The binder covers an exposed strand of its target, the loop leading into that strand, and parts of two helices. The target is UPF0235 protein I41_22830 from Pirellulales, possibly just one domain of it, and the binder is a nanobody. All structures and binding outcomes here are computed, not measured in a laboratory.

Target: MTPLESHPQGAVIRVKARPGARRNALAGHHDGALRVDVTAAPEKGKANDAIIVLLAKSFGIAKSSIELISSPANPQKRFLLAGVDLAAVEKRLSELL

Starting nanobody: QVQLQESGGGLVQAGGSLRLSCAASGRTSSINLMAWFRQTPGKEREFVAAIIWNLDILLYADSVKGRLTISRGNAKNTVSLQMNVLKPDDTAVYYCAASEGDFTRNPEYWGQGTQVTVSS

In silico complex, binder last:
């Protein structure tokens, strides 16, 4: 099951994060979520901001195009990738993982 | 024109740790990705972990589950794989690989491999 799904404004990616990790990483995807390690502390917003930076780098899009659309405290995070083509981001994810 | 040399393999008891190292030599300036793969007899080689230099991103296979950690080595053009809480299922030949691109599929350069054996 892919962590990506279509959205009227682009695509949504589901993320399961581990804050406080030693290095930023994409750690595979399983059960419909991309596993992400970030060095940022689990404090409100810091981990979410780090995930946005990592996603922007990974997909080659602007940070301003990425928005957390689930509750900030929810460990099952959903990020909108605005203005993207779903097929292109799916292809990029398969190149990385 | 790029040569990769693995080291650090060996025999270890279950629950133990090993640290593998890989050094690249030759025309290394174009290398953008270095990675670890592993292969058990009779099975296809499987991706373990990678670093993409220009993006400063680490990648891990889902199966790694945090027990294997890739990092930059102390020396230039060196990566290492820290292997913790090893299980007999981790027994494999571990290969270093490198690529000029940022794809983990079909790296251009491969090392000879180093054997890791985890005994119960």
């Amino acid at each position: 099951m892919t962590p990506l799904e279509s959205h009227p404004q682009g695509a949504v990616i589901r993320v399961k994060a581990r804050p406080g990790a030693r290095r930023n990483a994409l750690a595979g995807h399983h059960d419909g979520a991309l596993r992400v390690d970030v060095t940022a502390a689990p404090e409100k917003g810091k981990a979410n901001d780090a995930i946005i930076v990592l996603l922007a780098k990974s997909f080659g899009i602007a940070k301003s195009s990425i928005e957390l659309i689930s509750s900030p405290a929810n460990p099952q995070k959903r990020f909108l990738l605005a203005g993207v083509d779903l097929a292109a981001v799916e292809k990029r994810l398969s190149e990385l993982l | 024109q790029v040569q990769l040399q693995e080291s650090g393999g060996g025999l270890v008891q279950a629950g133990g740790s090993l640290r593998l190292s890989c050094a690249a030599s030759g025309r290394t300036s174009s290398i953008n990705l270095m990675a670890w793969f592993r292969q058990t007899p009779g099975k296809e080689r499987e991706f373990v972990a990678a670093i993409i230099w220009n993006l400063d991103i680490l990648l891990y296979a889902d199966s790694v589950k945090g027990r294997l950690t890739i990092s930059r080595g102390n020396a230039k053009n060196t990566v290492s794989l820290q292997m913790n809480v090893l299980k007999p299922d981790d027994t494999a030949v571990y290969y270093c690989a490198a690529s000029e691109g940022d794809f983990t599929r079909n790296p251009e350069y491969w090392g000879q491999g180093t054997q890791v054996t985890v005994s119960s």

Numbering is sequential along each chain rather than following an antibody scheme. The nanobody's CDR2 loop and adjoining framework run beside the target's strand, with L58 and Y60 making backbone hydrogen bonds to target L26, and Y60 also to target G28. CDR3 meets the target's last helix, around R92 and E95.

## Variant 1: D56G and T104D

In CDR2, D56 only grazes target K57. In CDR3, T104 shares a backbone hydrogen bond with target E95. Would this variant outcompete the starting design?

Result: No, it is predicted to lose by a wide margin. The model cannot place it reliably. Glycine may loosen CDR2, or aspartate may be repelled by target E95.

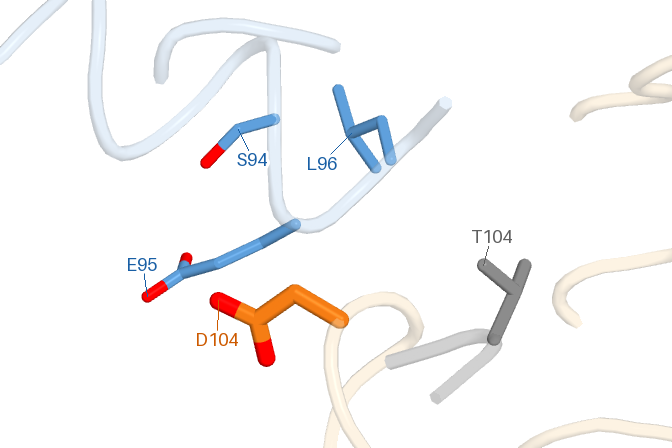
T104D is laid onto the earlier pose near target S94, E95 and L96, with the old side chain gray, the new one orange and target residues blue. Only one of the repeated predictions is pictured each time, with dashes for its possible hydrogen bonds; the text counts only contacts that most of the models share.

## Variant 2: L55Y, L59V and R105S

The backbone of L55 hydrogen-bonds to target K57, L59 rests against target L26 and L96, and R105 bonds to the backbone of target S94. Is binding impaired by these edits?

Result: Yes, severely, in the prediction. No dependable pose emerges. Valine may be too short to bridge the target's leucines, though either other edit could be responsible.

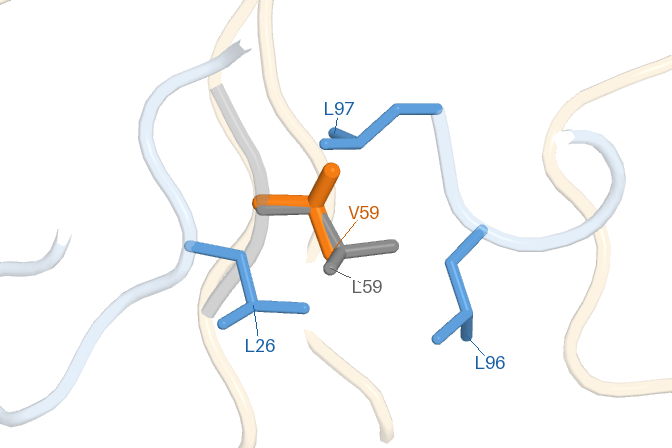
L59V is overlaid on the earlier pose beside target L26, L96 and L97.

## Variant 3: L55V, D56E and L58D

L55 and D56 lie by target K57, while the side chain of L58 leans on target R23 and A25. Does this variant bind less or more avidly than the best design so far?

Result: Far less avidly, the model suggests. Its placement is uncertain. Despite the nearby target arginine, aspartate may be a poor substitute for leucine's nonpolar surface, but that edit is not isolated.

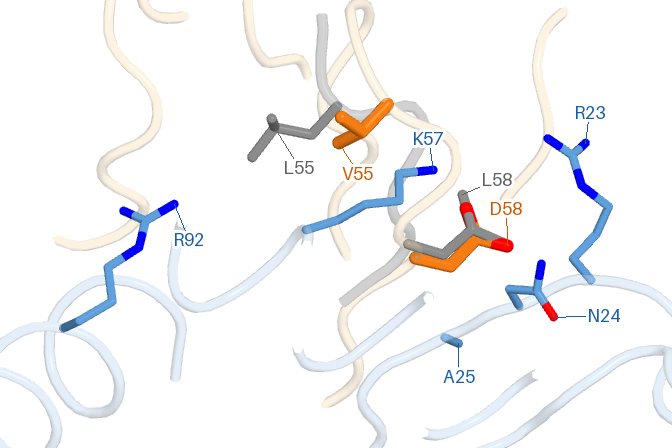
L58D and L55V are overlaid on the earlier pose with target R23, N24, A25, K57 and R92.

## Variant 4: I52L, D56P and R105N

I52 in CDR2 brushes target L96, D56 brushes target K57, and R105 reaches the backbone of target S94. What is the consequence for binding?

Result: Greatly reduced predicted binding. There is no trustworthy complex to inspect. Proline could distort CDR2, and asparagine lacks arginine's reach.

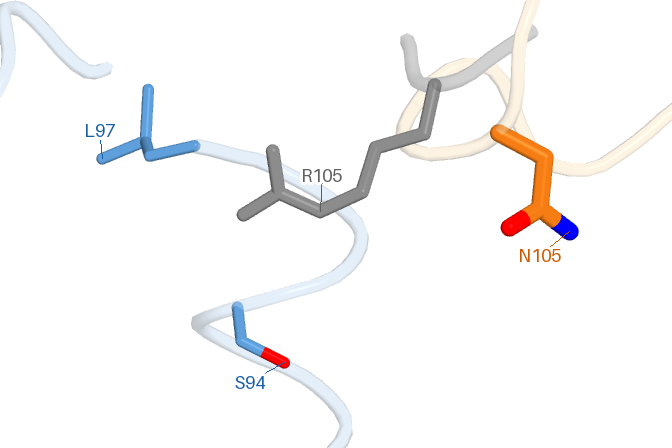
R105N is overlaid on the earlier pose near target S94 and L97.

## Variant 5: S29D and L58F

S29 in CDR1 has no lasting target contact, whereas L58 lies against target R23 and A25. Could these edits weaken the interaction?

Result: Unlikely; they are predicted to strengthen it, and both are carried forward. F58 keeps leucine's contacts and adds a backbone hydrogen bond with target N24, while D29 stays off the interface. The ring may sit well against the arginine's long side chain, although neither edit is tested alone.

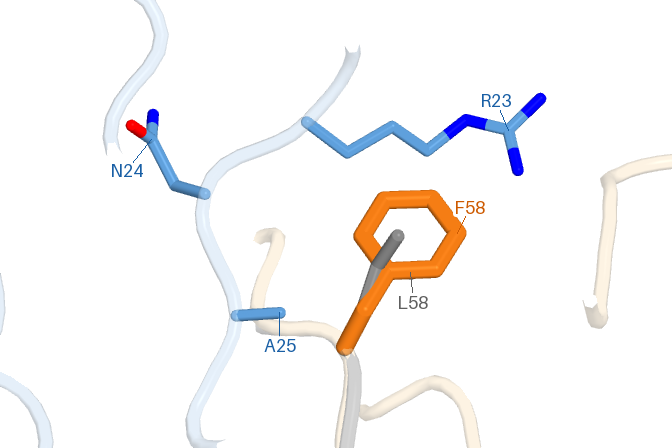
L58F is shown with target R23, N24 and A25.

## Variant 6: L55H, L59F and R105S

L55 bonds through its backbone to target K57, L59 touches target L26 and L96, and R105 now only skims target S94 and E95. Does binding get worse or better?

Result: Much worse, the prediction says. The model finds no convincing arrangement. Phenylalanine may crowd a space that suits leucine, but the other edits cloud that reading.

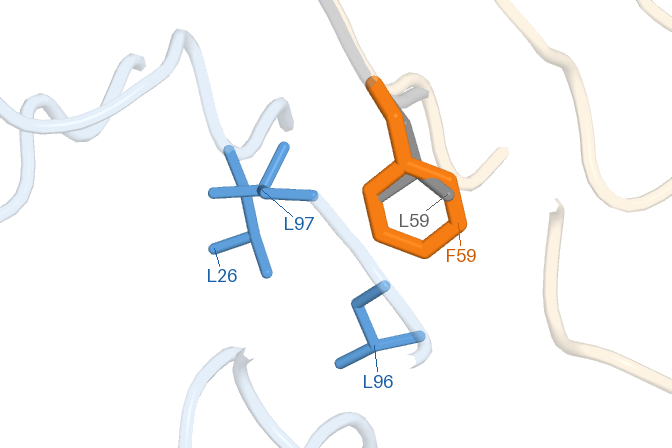
L59F is overlaid on the earlier pose among target L26, L96 and L97.

## Variant 7: L59D and D102W

L59 sits against the target's leucines, and D102 in CDR3 forms a salt bridge with target R92. Would this variant outcompete the best design so far?

Result: No, it is expected to lose badly. No reliable pose remains. Either edit could explain this, since one puts a charge on a greasy patch and the other removes the partner of a target arginine.

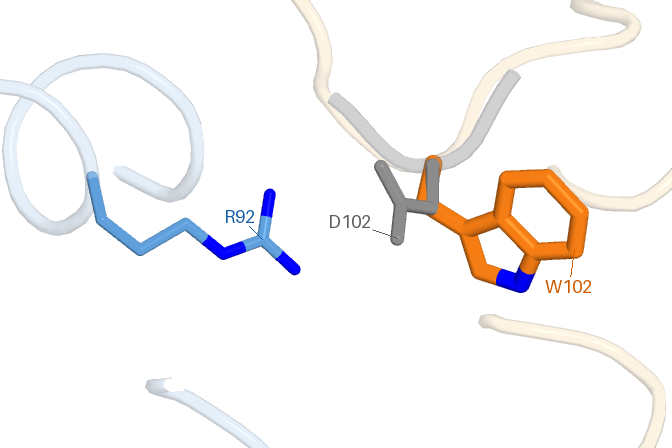
D102W is overlaid on the earlier pose next to target R92.

## Variant 8: L55N and D102G

L55 makes its backbone bond to target K57, and D102 pairs with target R92. Is binding impaired?

Result: Yes, modelled binding is heavily impaired. The nanobody cannot be positioned with confidence. Glycine cannot form the salt bridge, a plausible cause, though asparagine might also unsettle CDR2.

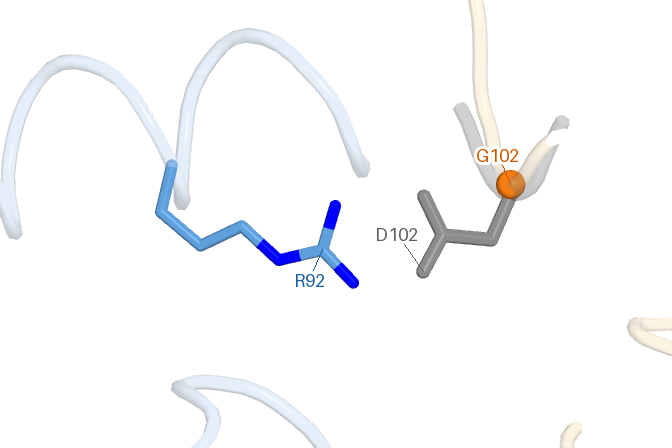
D102G is overlaid on the earlier pose next to target R92.

## Variant 9: L59F and R105F

L59 contacts target L26 and L96, while R105 lightly touches target S94 and E95. Does this variant bind less or more avidly?

Result: Much less avidly, as computed. Again the pose is uncertain. Smaller, larger and charged replacements for L59 have all fared badly, suggesting a close fit for leucine, though each came with other edits.

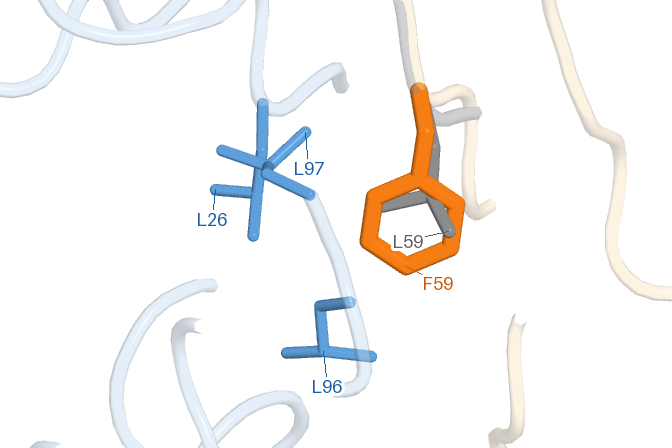
L59F is laid onto the earlier pose with target L26, L96 and L97.

## Variant 10: R105K

R105 makes only glancing contact with target S94 and E95. What does this lone edit do to binding?

Result: It reduces predicted binding. K105 still grazes target S94 but no longer reaches E95. Positive charge alone seems insufficient; arginine's length and broad hydrogen-bonding tip may matter even in a light contact.

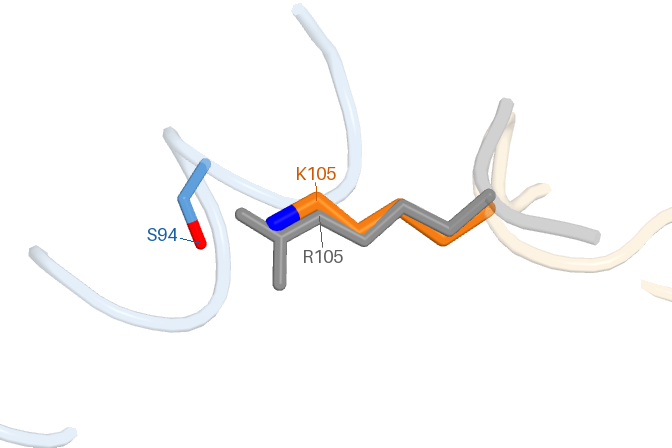
R105K is shown beside target S94.

## Variant 11: F58Q

F58 lies over target R23 and A25, its backbone bonded to target N24 and L26. Could this edit weaken the interaction?

Result: Yes, the model expects a large loss. It offers no credible pose. Glutamine can make the same backbone bonds, so the likely cause is losing a hydrophobic side chain, which both leucine and phenylalanine supply.

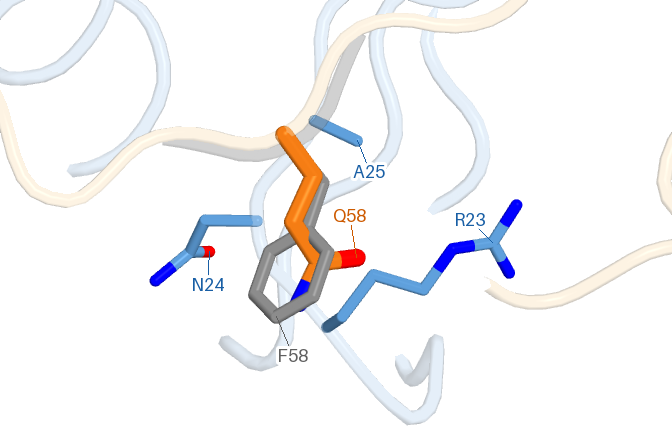
F58Q is shown with target R23, N24 and A25.

## Variant 12: I57V, F58L and R105K

I57 in CDR2 presses against target L54, K57 and S58. F58 covers target R23 and A25, and R105 skims target S94 and E95. Does binding get worse or better?

Result: Worse, according to the prediction. V57 only brushes target K57 and S58, L58 lacks the bond to target N24, and K105 grazes just target S94. Hydrogen bonds from L55 to target K57 and from T104 to target E95 also disappear. R105K is unfavorable alone, so it may account for the decline.

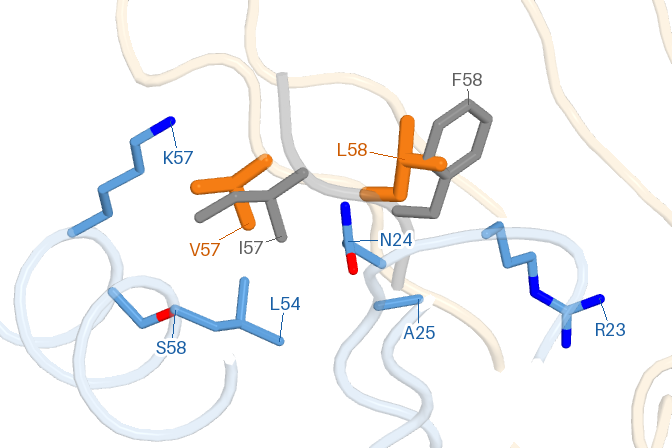
F58L and I57V are shown with target R23, N24, A25, L54, K57 and S58.

## Variant 13: F103D

F103 in CDR3 rests against target E95. Would this variant outcompete the best design so far?

Result: Yes, it is predicted to, and the edit is kept. D103 still touches target E95 despite their like charges, and T104 gains contact with target L96. The smaller side chain may let the loop settle against the helix, though the contacts do not fully explain the gain.

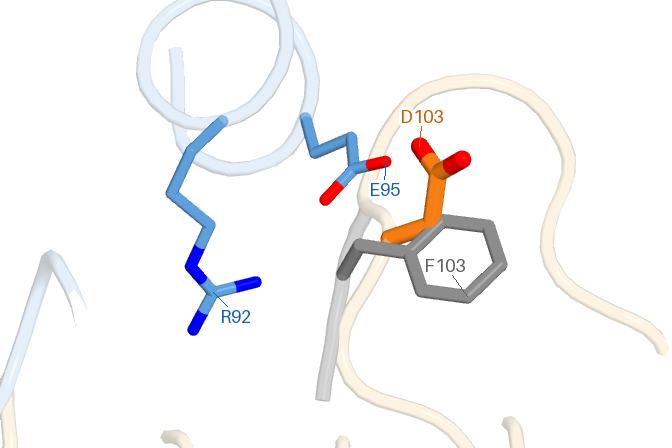
F103D is shown with target R92 and E95.

## Variant 14: M34R, F58L and D102E

M34 in CDR1 has no steady target contact, and F58 covers target R23 and A25. D102 pairs with target R92 but sits near the like-charged target E95. Is binding impaired?

Result: Not at all; predicted binding is enhanced, and all three edits are kept. E102 retains the salt bridge without the close approach to target E95, and T104 gains a hydrogen bond to the backbone of target L96. L58 keeps the same contacts, and R34 stays off the interface. Meanwhile, I57 loses target L54, and binder I70 and S71 lose hydrogen bonds to target R23. Glutamate's extra reach may ease repulsion, but no edit can be credited alone.

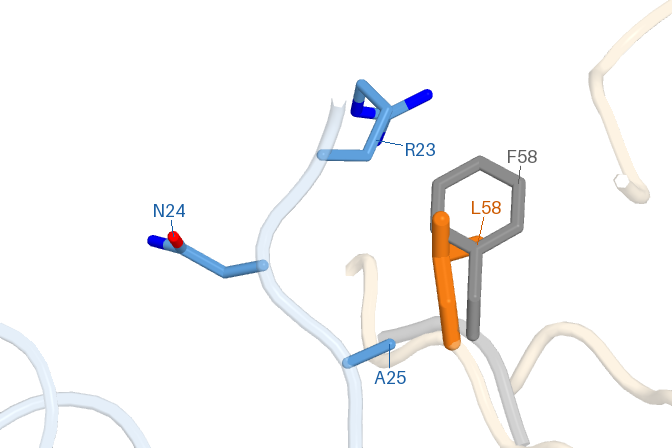
F58L is shown with target R23, N24 and A25.

## Variant 15: I57V and D103N

I57 touches target K57 and S58, and D103 lies against target E95. Does this variant bind less or more avidly?

Result: About equally avidly in the model, so neither edit is kept. V57 trades target S58 for L54, and N103 touches target E95 without repulsion. R105 swaps contact with target E95 for a bond to the backbone of target S94. These small exchanges may cancel out.

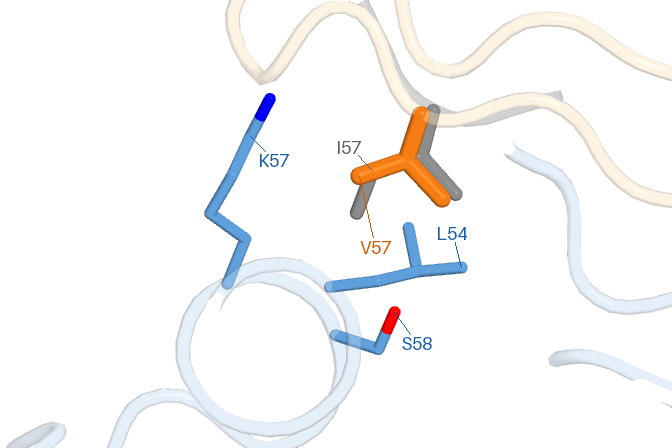
I57V is shown with target L54, K57 and S58.

## Variant 16: I57V, D103N and N106R

I57 again starts against target K57 and S58, and D103 against target E95. N106 in CDR3 has no stable target contact. What is the consequence for binding?

Result: Essentially unaltered predicted binding, and the edits are dropped. The contacts shift as in the previous variant. R106 also stays clear of the target, which probably explains why it adds nothing.

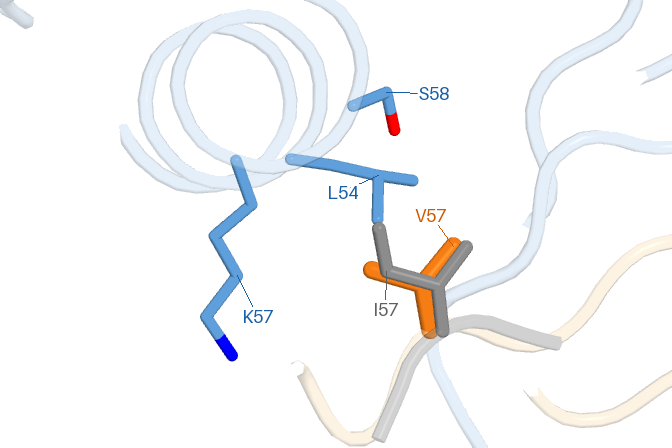
I57V is again shown beside target L54, K57 and S58.

## What this target wants

The best design overall is variant 14, carrying S29D, M34R, D102E and F103D, with leucine restored at 58. Its modelled interface is confident, and its predicted binding is far better than the starting design's.

Final nanobody: QVQLQESGGGLVQAGGSLRLSCAASGRTDSINLRAWFRQTPGKEREFVAAIIWNLDILLYADSVKGRLTISRGNAKNTVSLQMNVLKPDDTAVYYCAASEGEDTRNPEYWGQGTQVTVSS

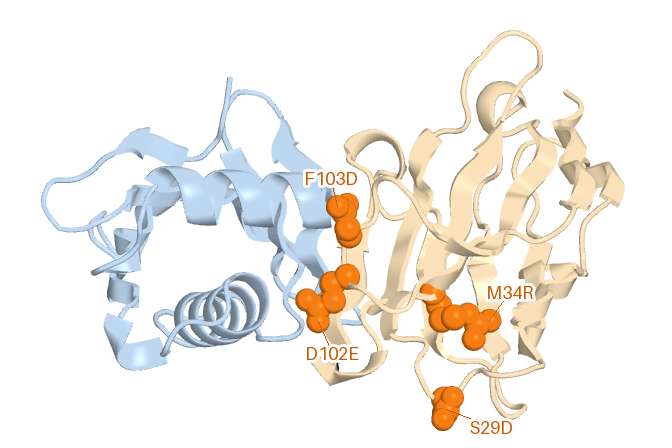
The whole final complex shows the target in pale blue, the binder in pale orange and side chains that differ from the start as orange spheres.

Along the target's strand, the predictions favor backbone pairing through binder positions 58 and 60, supported by hydrophobic side chains. Leucine or phenylalanine suits 58, and leucine appears to suit 59, against target L26 and L96. Y60, never varied, covers target A25 and A27, while isoleucine or valine can serve at 57. Acids flank this stretch in the final model, with D56 paired to target R23 and D62 to target R35.

At the last helix, the predictions favor an acid at 102 for target R92, a small polar residue at 103, and arginine at 105. T104 ties the loop to target E95 and L96.

The predictions argue most directly against glutamine at 58 and lysine at 105. Replacing L55, D56, L59 or T104, or removing the acid at 102, also looks risky, though that evidence comes only from combined edits.